# Replacements in an antibody Fv against a Bacteroidota ubiquitin-like domain-containing protein

The starting design was an antibody Fv modelled against an acidic face of a ubiquitin-like domain-containing protein from Bacteroidota. All structures and binding effects described here were computed, not measured.

Target sequence: MADYNETSVINVIIRLMPGGDELDVELPLYSTGKEIIEELLNSDLVPRNDPQGNPYTYKLVSKDSGMEIVPEKSLHSLGVKAGNTLLMMPELVAGA

Starting design: VH: EVQLQQSGAELVKPGASVKLSCTASGFTLTIGFIHWVKQRPEQGLEWIGRIFMRDGVAKYDPKFQGKATITADTSSNSAYLQLSSLTSEDTAVYYCSRFELVIGLRYWGQGTLVTVSA VL: DIQMTQSPSSLSASLGGKVTITCKASQDINKYLAWYQHKPGKGPRLLIHYASTLQPGIPSRFSGSGSGRDYSFSISNLEPEDIATYYCLQSRSGFTFGGGTKLEIK

In silico complex, binder last:
């Protein structure tokens, strides 16, 4: 018997780019892109800095919809579904 | 530095209730969960349940349904475990822990001993 | 529910030796398995996550491996401070500890 009122999470796949390693994770449904990126950085599974010592900027992109999981919006508000794949991608930051 | 500070030891009577606290410091509780784990004397670790601090929604192992109630207070950065209808089987050390994505239960409190004695 | 079968329940080994502890899951847990050291009076200490990834500050004489349903944990060059109870924890679906392995050093 499913009890949706006791479930505030969804399972998604995080693909770490460019290496392609995949993580099947349980995320709070109302988590924002910013919150998810911060937690992934804290896990030490991706580098925080490029070889020159500059911080990478990361983004999450839904493979299923092609849309960015923007830092300030939640998985729920962006319509992310269980089983979707989110690409964790470093952005190339041109010099300021 | 992440730290979880638990409330002090409890000596309680059978049939009573007790409420244990776990206060987090040194981090922002964004998408992490606080988990509760039981360790009976000379027995292993048992997962009780967890709570997502932001929405207050808890989940429990079926063995603890009706025994345990997990709540949260974001203003004090604290989670609570209430145990009801206490029996001698509830005598244990209770730990809180913070789940970190992929890593698991990385940060642990020092434990709270609950002794149920007539 | 995922069940975890941890073996052996107790071990006795000599200083400088090596021990191996196993955990078998009732279904595929895709390396969502962690290993903990637990000593009386202290909270559990995370040693290894994601089956084989050593936590910062944990000596390399601790190691883990495995995939699917079958996982192993080893301690080499045993030291007196390794006297503890060791647990695996699956986190693929819900959270389930193994039964624990009590390690003694003679």
């Amino acid at each position: 018997m499913a009890d949706y009122n006791e479930t505030s999470v969804i399972n998604v796949i995080i693909r770490l780019m460019p290496g392609g390693d995949e993580l099947d994770v349980e995320l709070p449904l109302y988590s924002t892109g910013k919150e998810i990126i911060e937690e992934l950085l804290n896990s030490d599974l991706v580098p925080r800095n490029d070889p020159q010592g500059n911080p990478y900027t990361y983004k999450l992109v839904s493979k299923d919809s092609g849309m960015e999981i923007v830092p300030e919006k939640s998985l729920h508000s962006l319509g992310v579904k269980a089983g979707n794949t989110l690409l964790m991608m470093p952005e190339l930051v041109a010099g300021a | 530095e992440v730290q979880l500070q638990q409330s002090g030891a409890e000596l309680v009577k059978p049939g009573a209730s007790v409420k244990l606290s776990c206060t987090a410091s040194g981090f922002t509780l964004t998408i992490g969960f606080i988990h509760w784990v039981k360790q009976r004397p000379e027995q292993g670790l048992e997962w009780i349940g967890r709570i997502f601090m932001r929405d207050g929604v808890a989940k429990y192992d079926p063995k603890f349904q009706g025994k345990a109630t997990i709540t949260a207070d974001t203003s004090s950065n604290s989670a609570y475990l209430q145990l009801s209808s206490l029996t001698s089987e509830d005598t244990a050390v209770y730990y809180c822990s913070r789940f970190e994505l992929v890593i698991g239960l990385r940060y642990w409190g020092q434990g709270t001993l609950v002794t149920v004695s007539a | 529910d995922i069940q975890m079968t941890q073996s052996p329940s107790s071990l006795s080994a000599s200083l400088g030796g090596k021990v191996t502890i196993t955990c078998k899951a009732s279904q595929d847990i895709n390396k969502y398995l962690a290993w903990y050291q637990h000593k009386p009076g202290k909270g559990p200490r995370l040693l290894i996550h994601y089956a084989s990834t050593l936590q910062p500050g944990i000596p390399s004489r601790f190691s883990g491996s495995g995939s699917g349903r079958d996982y192993s944990f080893s301690i080499s060059n045993l030291e007196p401070e390794d006297i503890a109870t060791y647990y695996c924890l699956q986190s693929r679906s819900g959270f389930t500890f193994g039964g624990g392995t009590k390690l003694e050093i003679k």

Numbering is sequential along each chain and follows no antibody scheme. Binder residues are marked heavy or light.

Heavy I31, F33 and F52 gathered around target P28, while heavy L101 in CDR-H3 lay against target V25, L27, E39 and L40, between a strand and a helix. Heavy R50, R54 and R98 formed salt bridges with target E26, E35 and E39, respectively. Light Y32 and R92 held target D24 by its backbone and side chain.

## Heavy F to Y at position 33, R to M at 54 and L to I at 101; light Y to L at 32

The predicted effect of these replacements was negative. The variant could not be placed reliably, so its contacts were unknown. Heavy M54 lacked the charge that had paired with target E35, and light L32 lacked a hydroxyl for the target D24 backbone, but no single cause was isolated.

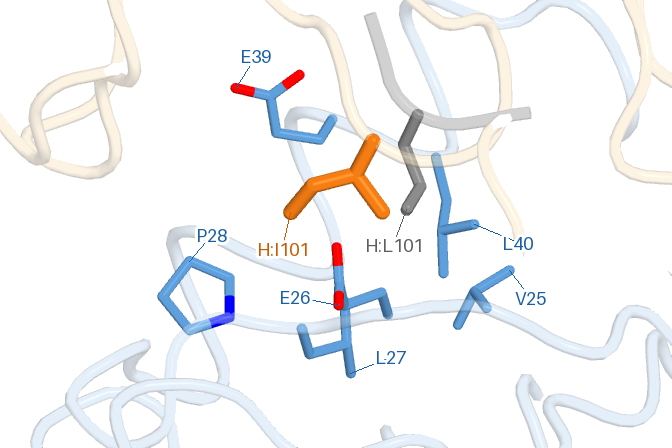
Heavy L to I at position 101, with the old side chain gray, the new one orange, and target residues including V25, L27, E39 and L40 blue. Only one of the repeated predictions is pictured each time, with dashes for its possible hydrogen bonds; a bond that most other predictions lack is treated as absent in the text.

## Heavy I to K at position 31

This CDR-H1 replacement had a negative predicted effect. The isoleucine had rested against target P28, S31, E35, I36 and E39. Lysine might seem suited to the glutamates, but no dependable pose emerged, perhaps because the branched hydrophobic side chain was missed.

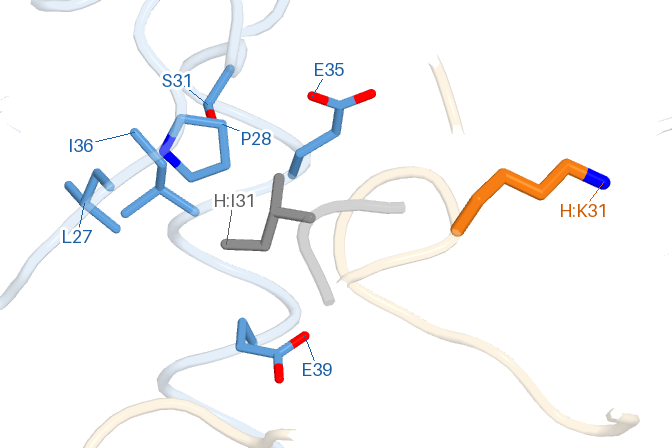
Heavy I to K at position 31, overlaid on the incumbent's pose near target P28, E35 and E39.

## Heavy R to E at position 50, R to L at 54, K to M at 59 and V to R at 102

The predicted effect was strongly negative, and the variant's placement was uncertain. Both arginines that had paired with target E26 and E35 were gone, and heavy position 102 now carried a charge where valine had met target L45. Repulsion and poor hydrophobic fit were both plausible.

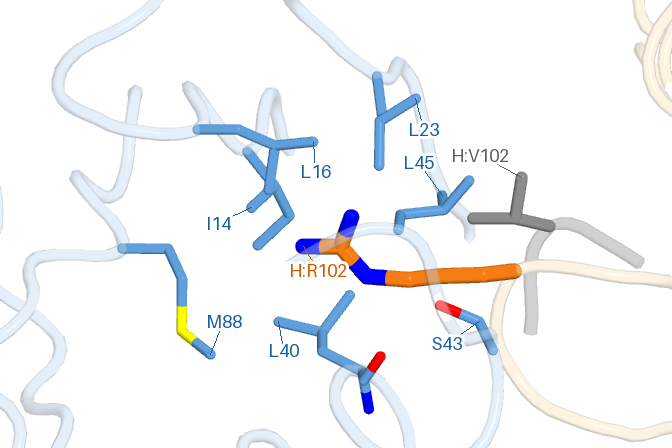
Heavy V to R at position 102, superimposed on the incumbent's pose beside target L23, L40 and L45.

## Light Y to V at position 32 and R to Y at 92

This pair was strongly negative in its predicted effect. It removed the side chains that had supplied a hydrogen bond and a salt bridge to target D24. That suggested D24 was an anchor, although no trustworthy model showed the new arrangement.

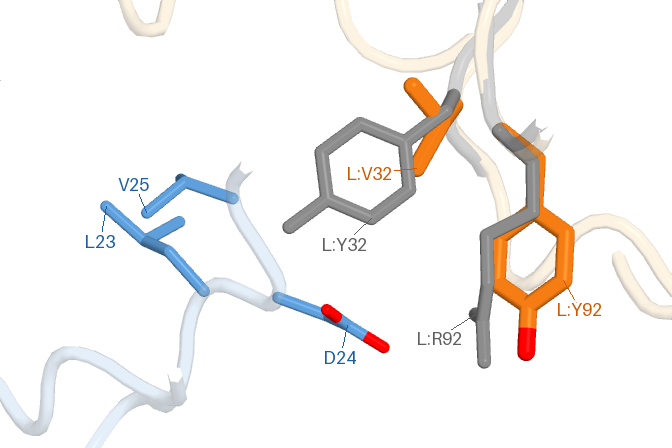
Light Y to V at position 32 and R to Y at 92, overlaid on the incumbent's pose near target D24.

## Heavy R to N at position 50, F to L at 52 and I to S at 103; light Y to W at 32

Together these had a large negative predicted effect, with no settled pose. The heavy replacements removed the charge facing target E26 and shrank the side chains against target P28 and S43, while light W32 added bulk where tyrosine had met target D24. Their contributions could not be separated.

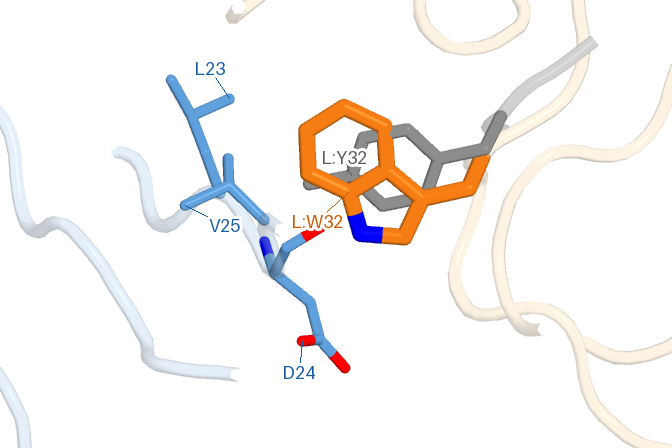
Light Y to W at position 32, beside target L23, D24 and V25.

## Heavy D to T at position 55 and I to L at 103

The predicted effect was markedly negative. Heavy D55 had hydrogen-bonded to target S8, and heavy I103 had leaned on target S43. Losing the carboxylate acceptor may have mattered, but without a reliable structure the size of the loss went unexplained.

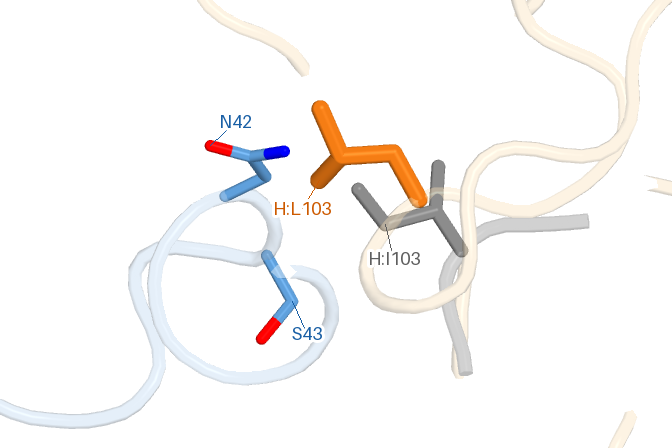
Heavy I to L at position 103, laid onto the incumbent's pose near target N42 and S43.

## Heavy F to M at position 33

Methionine here gave a negative predicted effect and left the pose unresolved. Heavy F33 had sat against target P28. Aromatic faces pair well with proline rings, and a flexible chain probably reproduced that fit poorly.

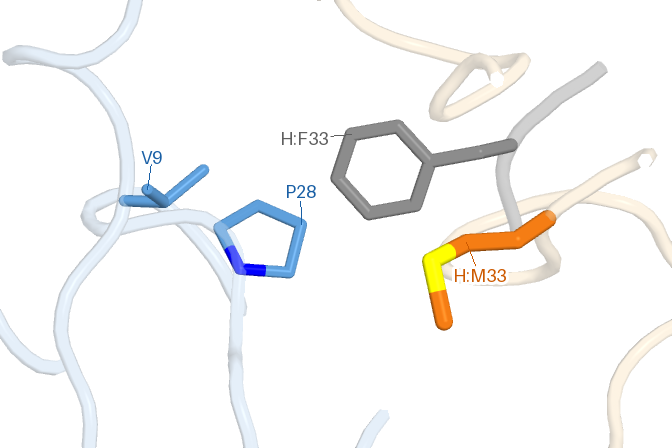
Heavy F to M at position 33, with target V9 and P28.

## Light Y to N at position 32 and F to V at 95

The predicted effect was positive, and this variant displaced the starting design as the incumbent. Light N32 only grazed target D24, giving up the backbone hydrogen bond, and light position 95 had no consistent target contact before or after.

Heavy D55 switched its hydrogen bond from target S8 to T7, heavy F52 reached target T7, and heavy K59 met target E6, while heavy L101 lost its backbone bond to target E39. These exchanges did not clearly explain the gain.

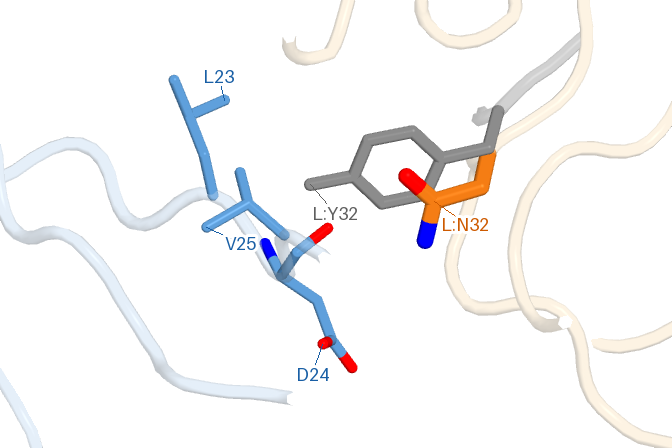
Light Y to N at position 32, next to target L23, D24 and V25.

## Heavy A to I at position 58 and L to P at 101

Against the new incumbent, the predicted effect was negative. Heavy P101 kept target L27 and E39 but lost L40, and heavy I58 made no lasting contact. Proline's short reach and constrained backbone may have suited CDR-H3 poorly, though contacts with target T7 also disappeared.

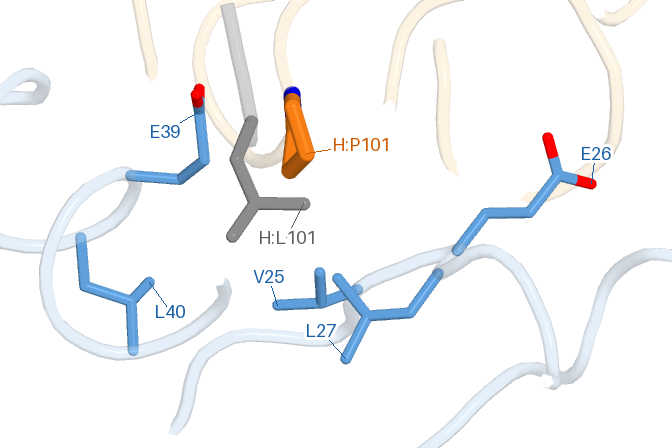
Heavy L to P at position 101, facing target L27, E39 and L40.

## Heavy R to Y at position 50

Tyrosine at this CDR-H2 position had a negative predicted effect. The salt bridge to target E26 gave way to a glancing contact with target V9, and the pose shifted. New packing elsewhere apparently did not compensate for the lost charge pair.

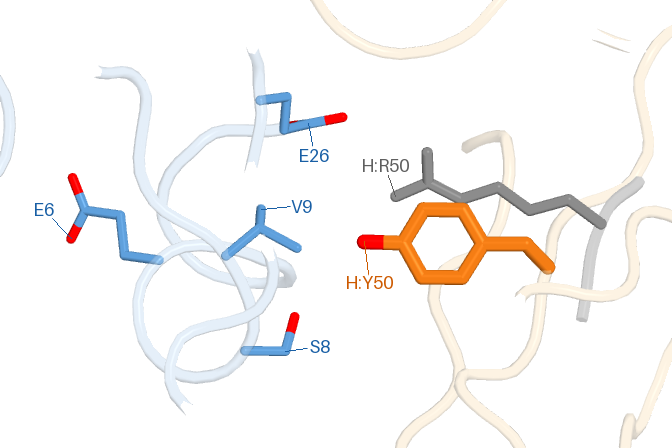
Heavy R to Y at position 50, near target V9 and E26.

## Heavy L to I at position 29, G to P at 32, F to L at 52 and K to G at 59

The combined predicted effect was negative. Heavy L52 retained target P28 but lost T7, and heavy G59 could not keep the salt bridge to target E6. Heavy I29 and P32 offered little direct contact. The binder also moved, which made the cause harder to assign.

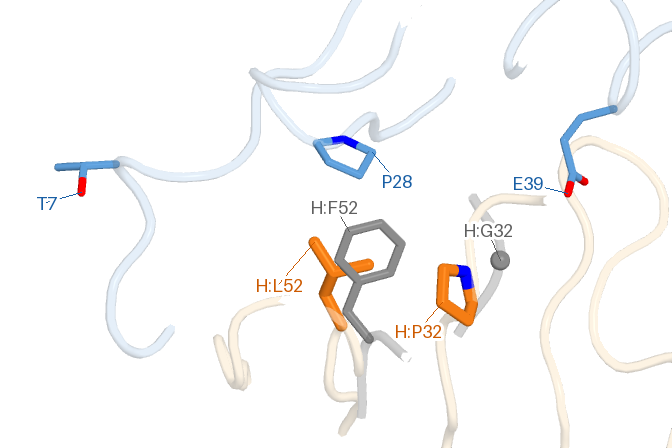
Heavy F to L at position 52 and G to P at 32, with target T7, P28 and E39.

## Heavy L to W at position 101

For tryptophan, the predicted effect was negative. It kept leucine's partners and added target I14, V25 and I36. However, the pose shifted, heavy I31 lost target I36, and heavy R54 lost its bond to the target Y30 backbone. The larger ring seemed to gain contacts at its neighbours' expense.

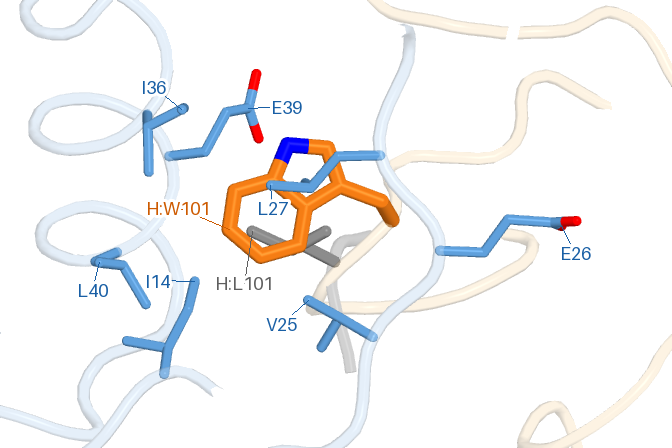
Heavy L to W at position 101, among target I14, V25, L27, I36 and L40.

## Heavy D to N at position 55, L to M at 101 and R to Q at 106; light R to A at 92

A strongly negative predicted effect followed, and no convincing pose was found. Heavy R106 and light R92 had formed salt bridges with target D44 and D24. Neutralizing both against an acidic surface was a plausible cause, though the other replacements could have contributed.

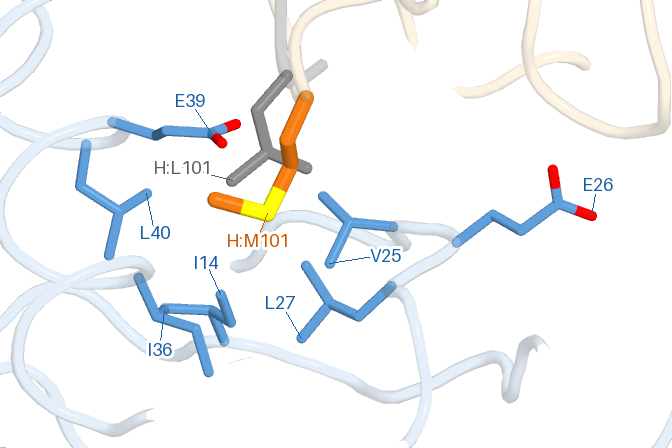
Heavy L to M at position 101, near target V25, L27, E39 and L40.

## Heavy L to I at position 101; light N to Y at 32

This variant's predicted effect was negative. Heavy I101 kept leucine's packing partners and added a backbone bond to target E39, while light Y32 regained the target D24 backbone. The cost may have lain elsewhere, since heavy K59 and R106 lost their salt bridges to target E6 and D44.

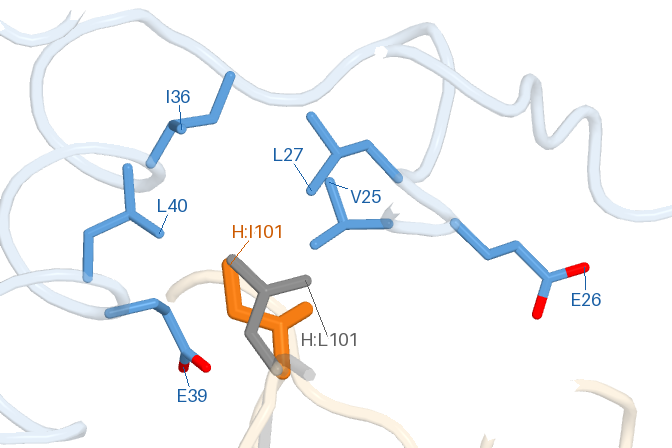
Heavy L to I at position 101, beside target L27, E39 and L40.

## Light N to H at position 32

Histidine had a positive predicted effect and was carried forward in the new incumbent. Where asparagine had only brushed target D24, light H32 packed against target L23 and D24 and hydrogen-bonded to the D24 backbone. A compact polar ring seemed to suit this strand by doing both jobs. Light N30 also gained a bond to the target E22 backbone, although heavy R54 lost its bond to target Y30 and heavy V102 left target L23 and V25.

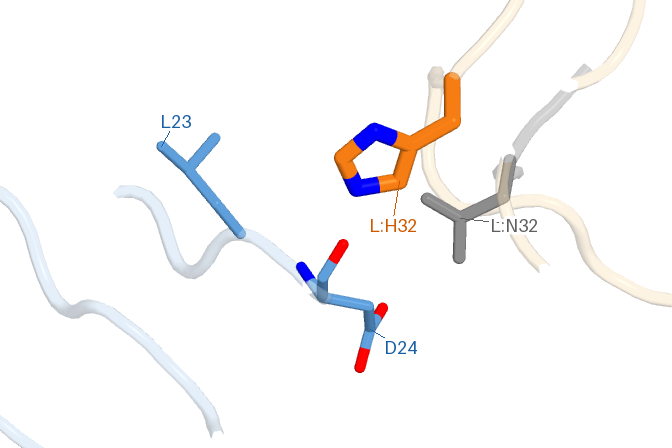
Light N to H at position 32, with target L23 and D24.

## Light T to I at position 53 and V to F at 95

Here the predicted effect was strongly negative. Light I53 turned a marginal contact with target L45 into packing, and light F95, like the valine, had no stable target contact. The contacts did not account for the loss; an indirect effect of restoring phenylalanine was possible but not isolated.

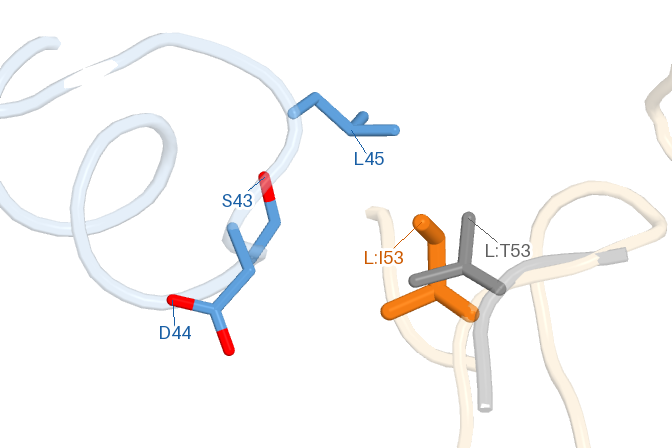
Light T to I at position 53, near target S43, D44 and L45.

## Heavy R to I at position 50, F to N at 52, R to W at 54 and R to E at 98

These replacements produced a large negative predicted effect and an indeterminate pose. They removed the arginines paired with target E26, E35 and E39, along with a ring against target P28. Heavy E98 may also have repelled target E39.

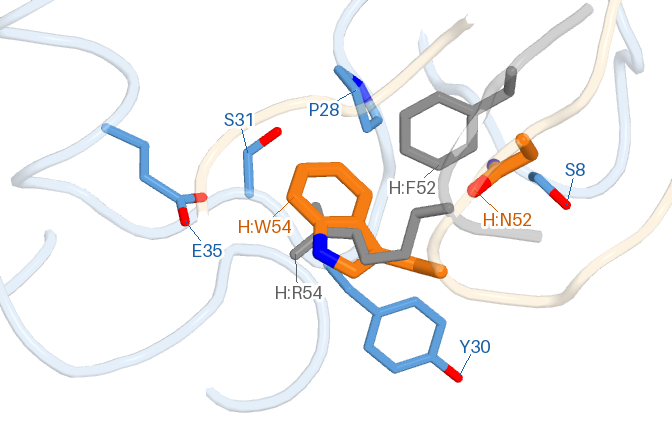
Heavy R to W at position 54 and F to N at 52, with target P28, Y30 and E35.

## Heavy I to K at position 31, G to A at 32, R to G at 54 and V to I at 102

The predicted effect was positive, and all four replacements entered the incumbent. Heavy K31 took over the salt bridge to target E35 from heavy R54 and hydrogen-bonded to the target Y30 backbone. Heavy I102 reached target L23, V25 and L45 as well as valine's partner, S43. Heavy A32 and G54 made little or no contact, and heavy R98 lost its bridge to target E39.

The same lysine had been unfavorable alone in the starting design. Removing heavy R54 may have freed a place for it, but the added hydrophobic packing or the altered light chain could also explain the difference.

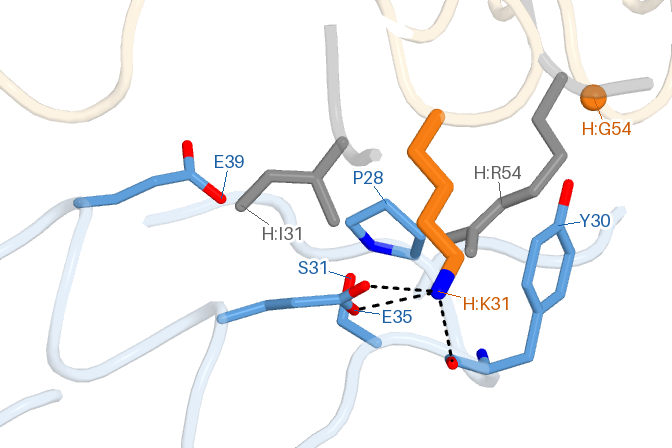
Heavy I to K at position 31 and R to G at 54, near target Y30, S31 and E35.

## The final design

That last variant was the best overall, with a strongly positive predicted effect relative to the start and a confidently modelled interface. It carried heavy K31, A32, G54 and I102, with light H32 and V95.

Final design: VH: EVQLQQSGAELVKPGASVKLSCTASGFTLTKAFIHWVKQRPEQGLEWIGRIFMGDGVAKYDPKFQGKATITADTSSNSAYLQLSSLTSEDTAVYYCSRFELIIGLRYWGQGTLVTVSA VL: DIQMTQSPSSLSASLGGKVTITCKASQDINKHLAWYQHKPGKGPRLLIHYASTLQPGIPSRFSGSGSGRDYSFSISNLEPEDIATYYCLQSRSGVTFGGGTKLEIK

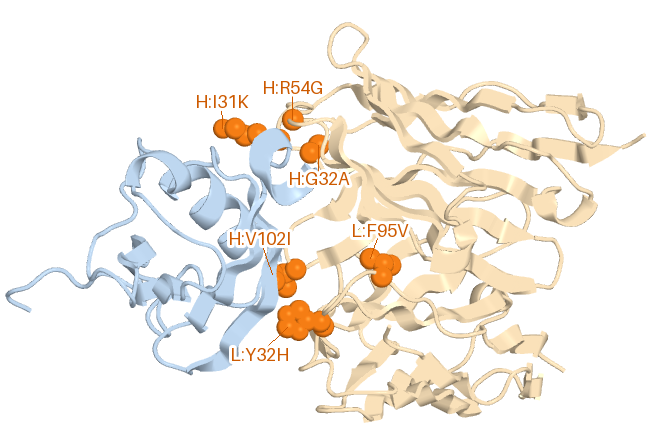
The final complex, with the target pale blue, the binder pale orange and side chains that differ from the start as orange spheres.

## What this target wants from a binder

The predictions favored positive charges facing the target's acids: heavy K31 at target E35, heavy R50 and K59 at target E26, and light R92 at target D24. They favored aromatic heavy F33 and F52 around target V9 and P28, and medium-sized aliphatic heavy L101 and I102 over target L23, V25, L27, L40 and L45. Polar contacts completed the interface, with light H32 bonding to the target D24 backbone and heavy D55 to target S8. Single replacements supported heavy F33, R50 and L101 and light H32 most directly.

The predictions discouraged removing or reversing a paired positive charge without supplying a substitute, and no variant that replaced heavy L101 improved on its incumbent. Extra contact alone was a poor guide, as heavy W101 showed: a side chain also had to suit the residues around it.